Interviewer: The target is a glutaredoxin family protein from Pallidibacillus.

Target sequence: MVELILYAREGCHLCEEAELQLKVLQTSFPFNVKQIDIETDDQLNLKYGLSIPVIEYKGQVIQEGKIDTGKLILILQKIMEDNGCTI

Starting minibinder: SSDEREEIRRLELAAELFEQFFEAAEEDENGKYFKFLENMLKDIKAFDEILDRMEEREEGDDEIERIKERYKEVAEALEEFLEERRRRRS

Backbone model:
Amino acid sequence: MVELILYAREGCHLCEEAELQLKVLQTSFPFNVKQIDIETDDQLNLKYGLSIPVIEYKGQVIQEGKIDTGKLILILQKIMEDNGCTI
Amino acid sequence: SSDEREEIRRLELAAELFEQFFEAAEEDENGKYFKFLENMLKDIKAFDEILDRMEEREEGDDEIERIKERYKEVAEALEEFLEERRRRRS
Repeated sequence: MVELILYAREGCHLCEEAELQLKVLQTSFPFNVKQIDIETDDQLNLKYGLSIPVIEYKGQVIQEGKIDTGKLILILQKIMEDNGCTI
Repeated sequence: SSDEREEIRRLELAAELFEQFFEAAEEDENGKYFKFLENMLKDIKAFDEILDRMEEREEGDDEIERIKERYKEVAEALEEFLEERRRRRS
């Protein structure tokens, strides 16, 4: 199962938008989301604190900050194809 | 070509997803997704431009025309929704 990691924090409006986007995308694509609150880890806060929300797949940031819906759709379609998932 | 048919399929799925994003976000009474929807309209128009270029290569293609109509409908509905929300704020 494909897993995406969402790095976020409470009170982040752009993070709420990313959460909505991932929730809707899950209705069409079989993937899981692991949400990590960067405020719980000083190293994550240093790494991503100015970039949240950050969407990561297999250690690569695929989008961050203001998430572009169109690009996210295209990236997920590619990820699904690469993992043999038919939509 | 098979690559072009695959891209057409991807564009159709994207239209469905834009419709689902709009439906999910428009039920928010607090208006917290207004900026998201404004940005999404730009994405919808960019995808429609891709379809315009494909239509130039495949004049009269029924599948491309059907998908473009779907993009036109979601864009018009979203534009109307955003305009209505702007009037509430002023």

Designer: No binding was measured; every structure and outcome here is a computed prediction.

Interviewer: Is L17I+F36L+F47H a gain or a loss for binding?

Designer: A predicted loss. In the starting binder, Leu17 rests against the target's Leu25, Phe29 and Ile73, Phe36 against its Glu17, Leu20 and Gln21, and Phe47 against its Gly70 and Leu74. The mutant has no reliable pose, so the cause is unclear.

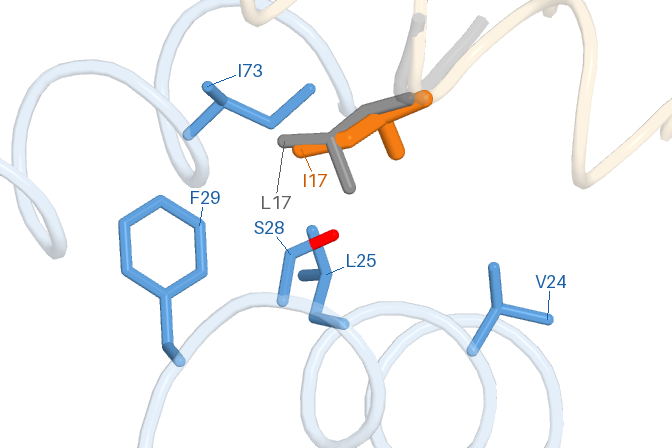
L17I near target Leu25, Phe29 and Ile73, with the old side chain gray, the new one orange and target residues blue. Dashes in these pictures mark polar contacts in a single prediction; only those that persist from model to model count as bonds in the text.

Interviewer: Is R10Y+L13I+L17V predicted to bind more strongly?

Designer: No, more weakly, and its placement is uncertain. It gives up Arg10's salt bridge to target Glu81 and reshapes Leu13 and Leu17, which both touch target Phe29. Any of these could matter.

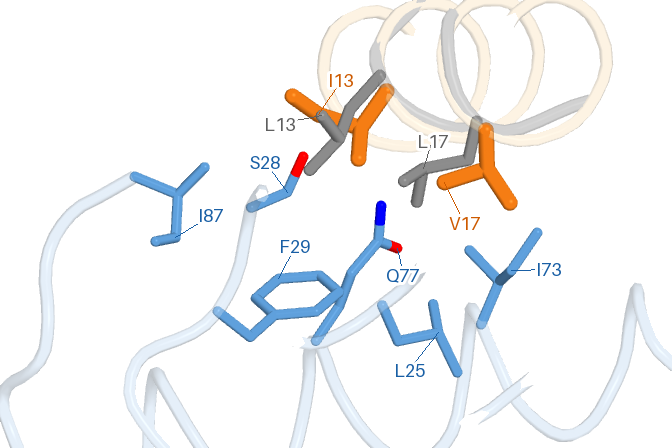
L17V and L13I laid onto the earlier pose, near target Leu25, Phe29 and Ile73.

Interviewer: Should I worry about R10Y+L13M+F18Y?

Designer: Yes, binding is predicted to worsen. Phe18 lies against target Thr69 and Ile73, where tyrosine's hydroxyl might need a polar partner, but without a dependable pose I can't single it out.

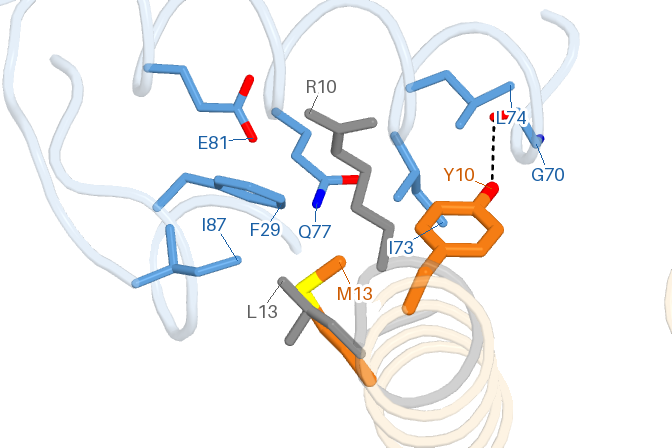
L13M and R10Y near target Phe29, Gln77 and Glu81.

Interviewer: Gain or loss for F36L+F47D+A77K?

Designer: A computed loss, again with no trustworthy pose. The binder's Ala77 has no lasting target contact, but both phenylalanines do. Removing their rings and putting a charge beside target Leu74 could be costly.

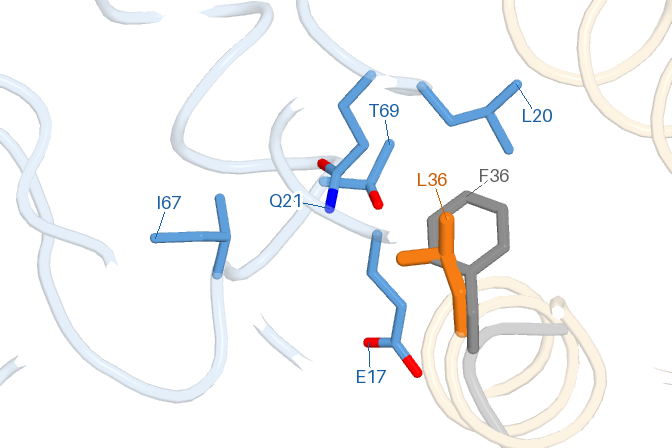
F36L laid onto the earlier pose, near target Glu17, Leu20 and Gln21.

Interviewer: Does D28E bind more strongly?

Designer: No, the prediction is comparable. Neither acid at this binder loop position holds on to the target. The starting design stays.

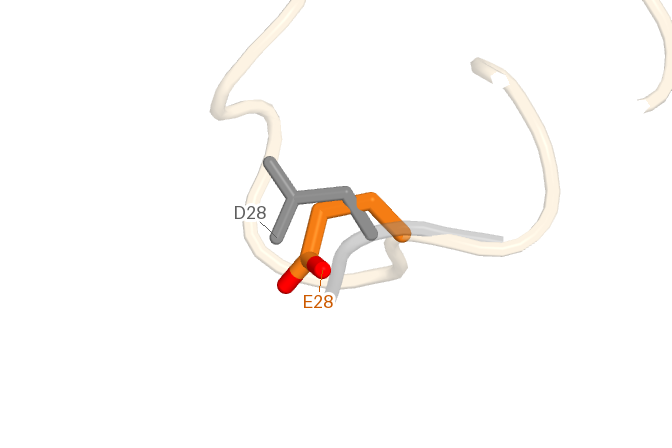
D28E, with no target residue close enough to draw.

Interviewer: Might F21L+K35R+E84K wreck binding?

Designer: No, it is predicted to improve greatly, making this the best design so far. In the binder's first helix, Phe21 touches target Gln21, Val24, Leu25, Thr69 and Ile73; Leu21 keeps just Gln21 and Val24. Binder Met40 now reaches Thr69, while Phe36 leaves target Leu20. Arg35 sits near a like charge, target Lys66, and Lys84 makes no persistent contact. Leucine may let the helices seat better, though no mutant isolates it.

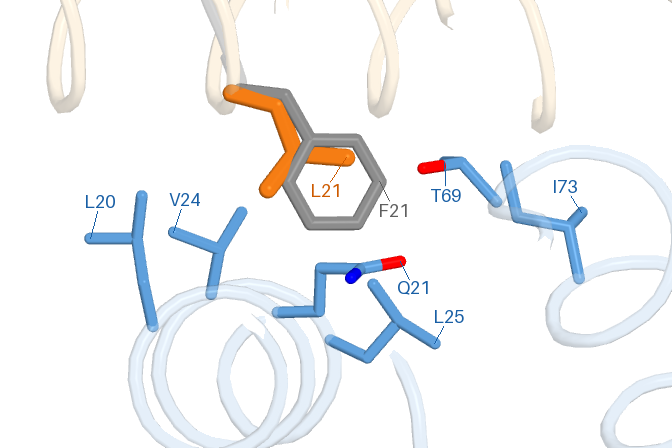
F21L near target Gln21, Val24, Leu25, Thr69 and Ile73.

Interviewer: Is M40F a gain or a loss?

Designer: A large predicted loss. Met40, in the binder's second helix, nestles against target Thr69, and with phenylalanine no convincing pose emerges. A rigid ring probably can't fit where flexible methionine does.

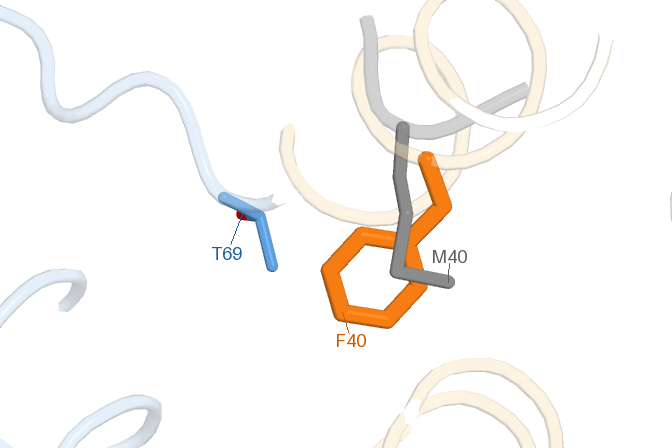
M40F near target Thr69.

Interviewer: Does R10Y+D43N+F47D strengthen binding?

Designer: No, it is predicted to be far weaker. Besides Arg10's salt bridge, it disturbs Asp43, which hydrogen-bonds to the backbone of target Thr69 and Gly70, and puts a charge in place of Phe47's ring. The pose is too uncertain to apportion blame.

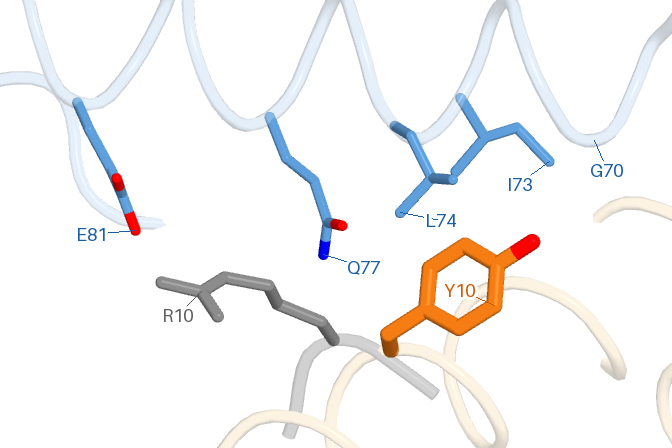
R10Y near target Leu74, Gln77 and Glu81.

Interviewer: Should L17V worry me?

Designer: No, predicted binding improves, and it becomes the best design so far. Valine keeps target Leu25 and Ile73 but lets go of Phe29. Binder Ala14 now meets Ile73, Leu21 gains target Leu20, and Arg35 no longer sits by target Lys66. The shorter side chain may allow a closer fit to this hydrophobic patch, a benefit not seen earlier alongside R10Y and L13I.

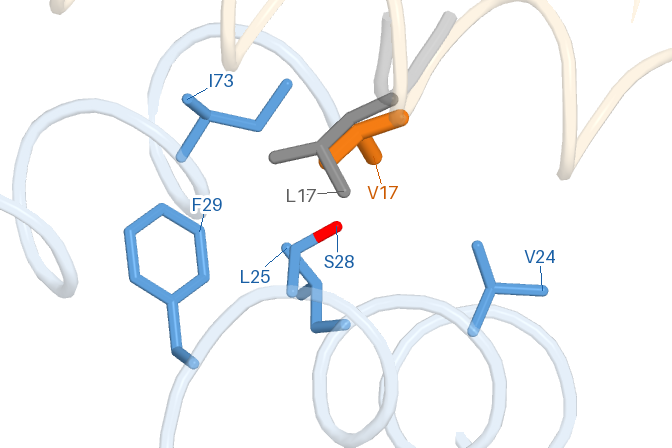
L17V near target Leu25, Phe29 and Ile73.

Interviewer: Gain or loss for R10Y+Q20K+D28E?

Designer: A predicted gain, so all three carry forward. Arg10's contacts with target Gln77 and Glu81 give way to Tyr10 lying against Ile73 and Leu74 and hydrogen-bonding to Gly70's backbone, which suits a ring with a polar tip. Lys20, like glutamine, touches target Val24 and hydrogen-bonds to Thr27; Glu28 stays uninvolved. Binder Leu13 takes up target Ile73 as Ala14 and Phe18 release it, Asn39 gains target Lys66, and Asp43 loses its bond to Gly70. Tyr10 is a plausible contributor, but it is never tested alone and also appears in the earlier weaker mutants.

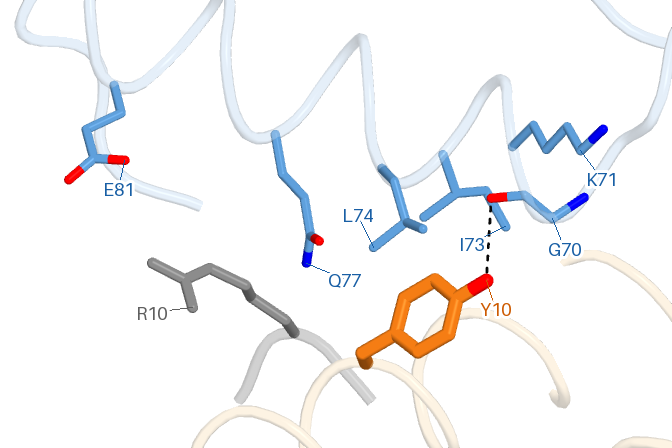
R10Y near target Gly70, Ile73, Leu74, Gln77 and Glu81.

Interviewer: Is A14F+F36L+N39G predicted to bind more strongly?

Designer: No, more weakly. Ala14 only grazes target Ile73, whereas Phe14 presses on it and Gly70. Leu36 keeps target Glu17 and Gln21 and adds a backbone hydrogen bond with Glu17. However, Gly39 loses target Lys66, and Met40 replaces Phe18 against target Thr69. Glycine may also loosen the binder's second helix.

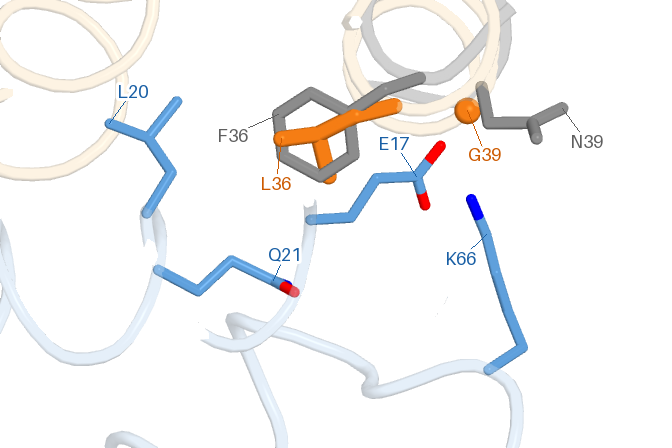
F36L and N39G near target Glu17, Gln21 and Lys66.

Interviewer: Could I50L do harm?

Designer: No, predicted binding is about the same. Neither side chain at this second-helix position engages the target, and Ile50 stays.

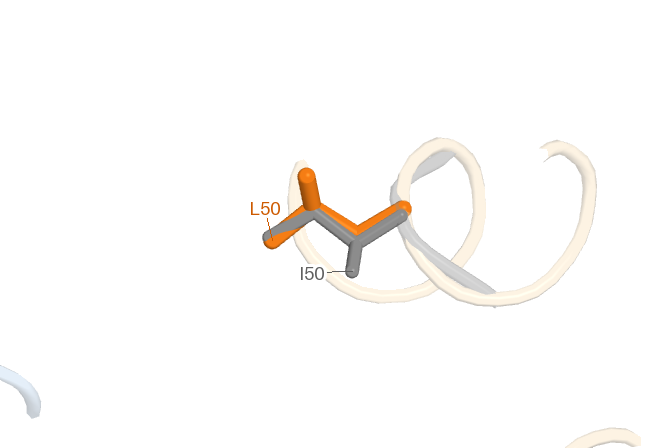
I50L, with no target residue close enough to draw.

Interviewer: Is A14L+A24M+F36N a gain or a loss?

Designer: A large computed loss, with no credible pose. Binder Ala14 brushes target Ile73, and Ala24 brushes target Leu20 and Val24. Enlarging them may crowd the interface, while asparagine removes Phe36's broad contact surface. I can't separate these effects.

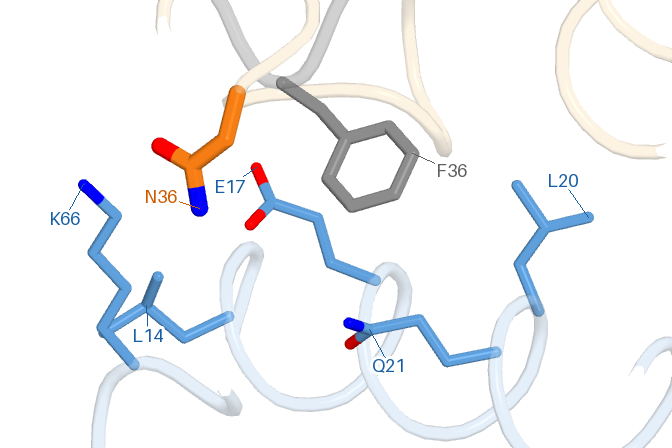
F36N laid onto the earlier pose, near target Glu17, Leu20 and Gln21.

Interviewer: Does L13Y bind more strongly?

Designer: No, it is modelled as weaker. Leu13 fits against target Phe29 and Ile73; tyrosine loses both and merely skims Gln77. That hydrophobic spot seems to suit a compact aliphatic side chain.

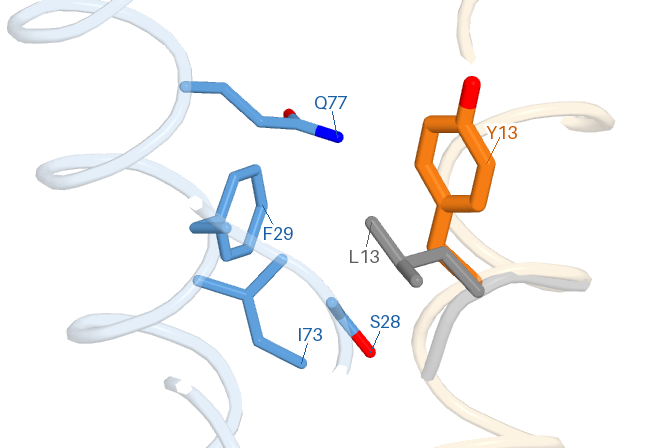
L13Y near target Phe29, Ile73 and Gln77.

Interviewer: Should I worry about A14F alone?

Designer: Yes, binding is predicted to worsen. Phe14 covers target Gly70, Ile73 and Leu74, and Leu21 gains target Thr69. But Tyr10 loses Ile73 and its hydrogen bond to Gly70, turning toward target Gln77. The new ring apparently competes for tyrosine's place, so added contact needn't help.

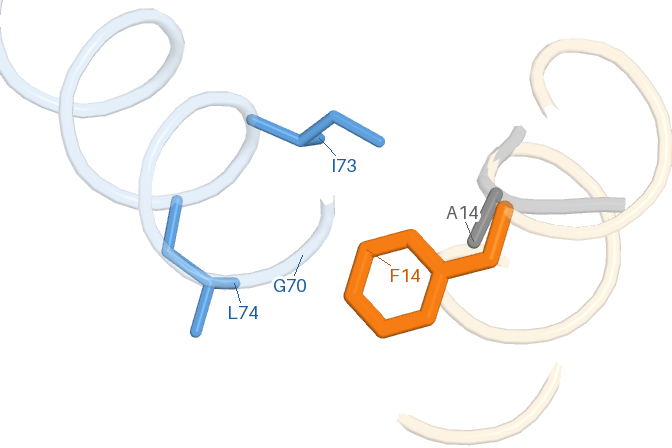
A14F near target Gly70, Ile73 and Leu74.

Interviewer: Gain or loss for L13I+Y33A+D48E?

Designer: A predicted wash, and it isn't kept. Ile13 retains target Phe29 but trades Ile73 for Ile87. Ala33 gives up tyrosine's hold on target Glu17 and Leu20, hardly reaching Glu17, and position 48 remains out of contact. The binder shifts: Tyr10 leaves target Gly70, Ile73 and Leu74 for Phe29 and Gln77, and Arg9 hydrogen-bonds to Ile87's backbone. These new contacts may offset the losses.

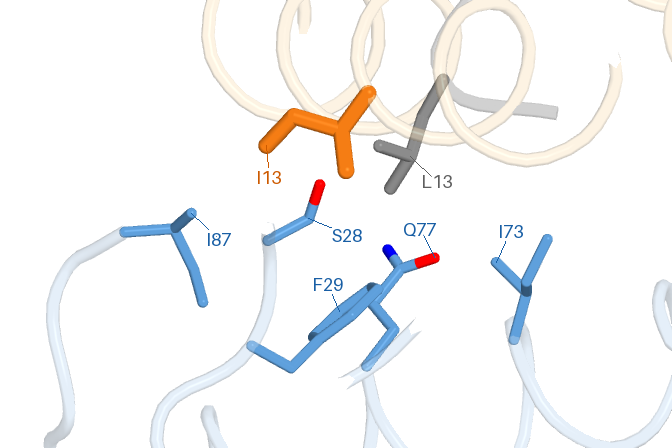
L13I near target Phe29, Ile73 and Ile87.

Interviewer: Which design is best overall?

Designer: The one carrying R10Y+L17V+Q20K+F21L+D28E+K35R+E84K, with a confidently modelled interface and far better predicted binding than the start.

Final sequence: SSDEREEIRYLELAAEVFEKLFEAAEEEENGKYFRFLENMLKDIKAFDEILDRMEEREEGDDEIERIKERYKEVAEALEEFLEKRRRRRS

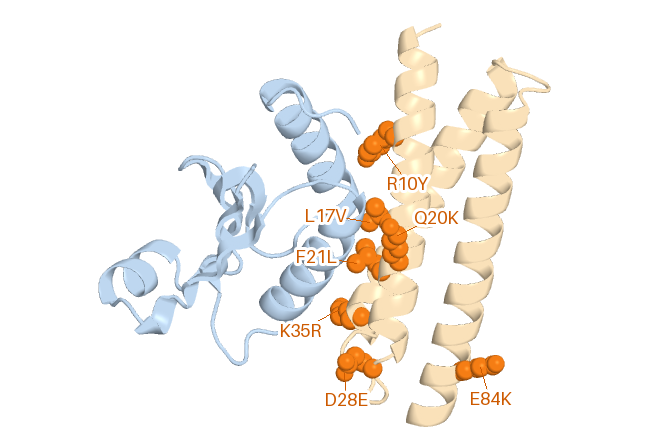
The final complex, with the target pale blue, the binder pale orange and side chains that differ from the start as orange spheres.

Interviewer: What does this target want from a binder?

Designer: The predictions favor compact hydrophobic side chains along the binder's first helix: Leu13 against target Phe29 and Ile73, Val17 against Leu25 and Ile73, and Leu21 against Leu20, Gln21 and Val24. Beside them, Tyr10 covers target Ile73 and Leu74 and hydrogen-bonds to Gly70, Phe18 meets Thr69, and Lys20 offers Thr27 a polar partner. From the loop and second helix, aromatic Tyr33 and Phe36 lie around target Glu17, though Tyr33 seems replaceable when the pose shifts, while Lys32 touches target Glu16 and Asn39 touches Lys66.

The predictions disfavor tyrosine at binder position 13 and phenylalanine at 14 or 40. Every mutant replacing Phe36 or Phe47 also fares worse, though always with other substitutions. Conservative swaps away from the interface, at 28 or 50, make little predicted difference.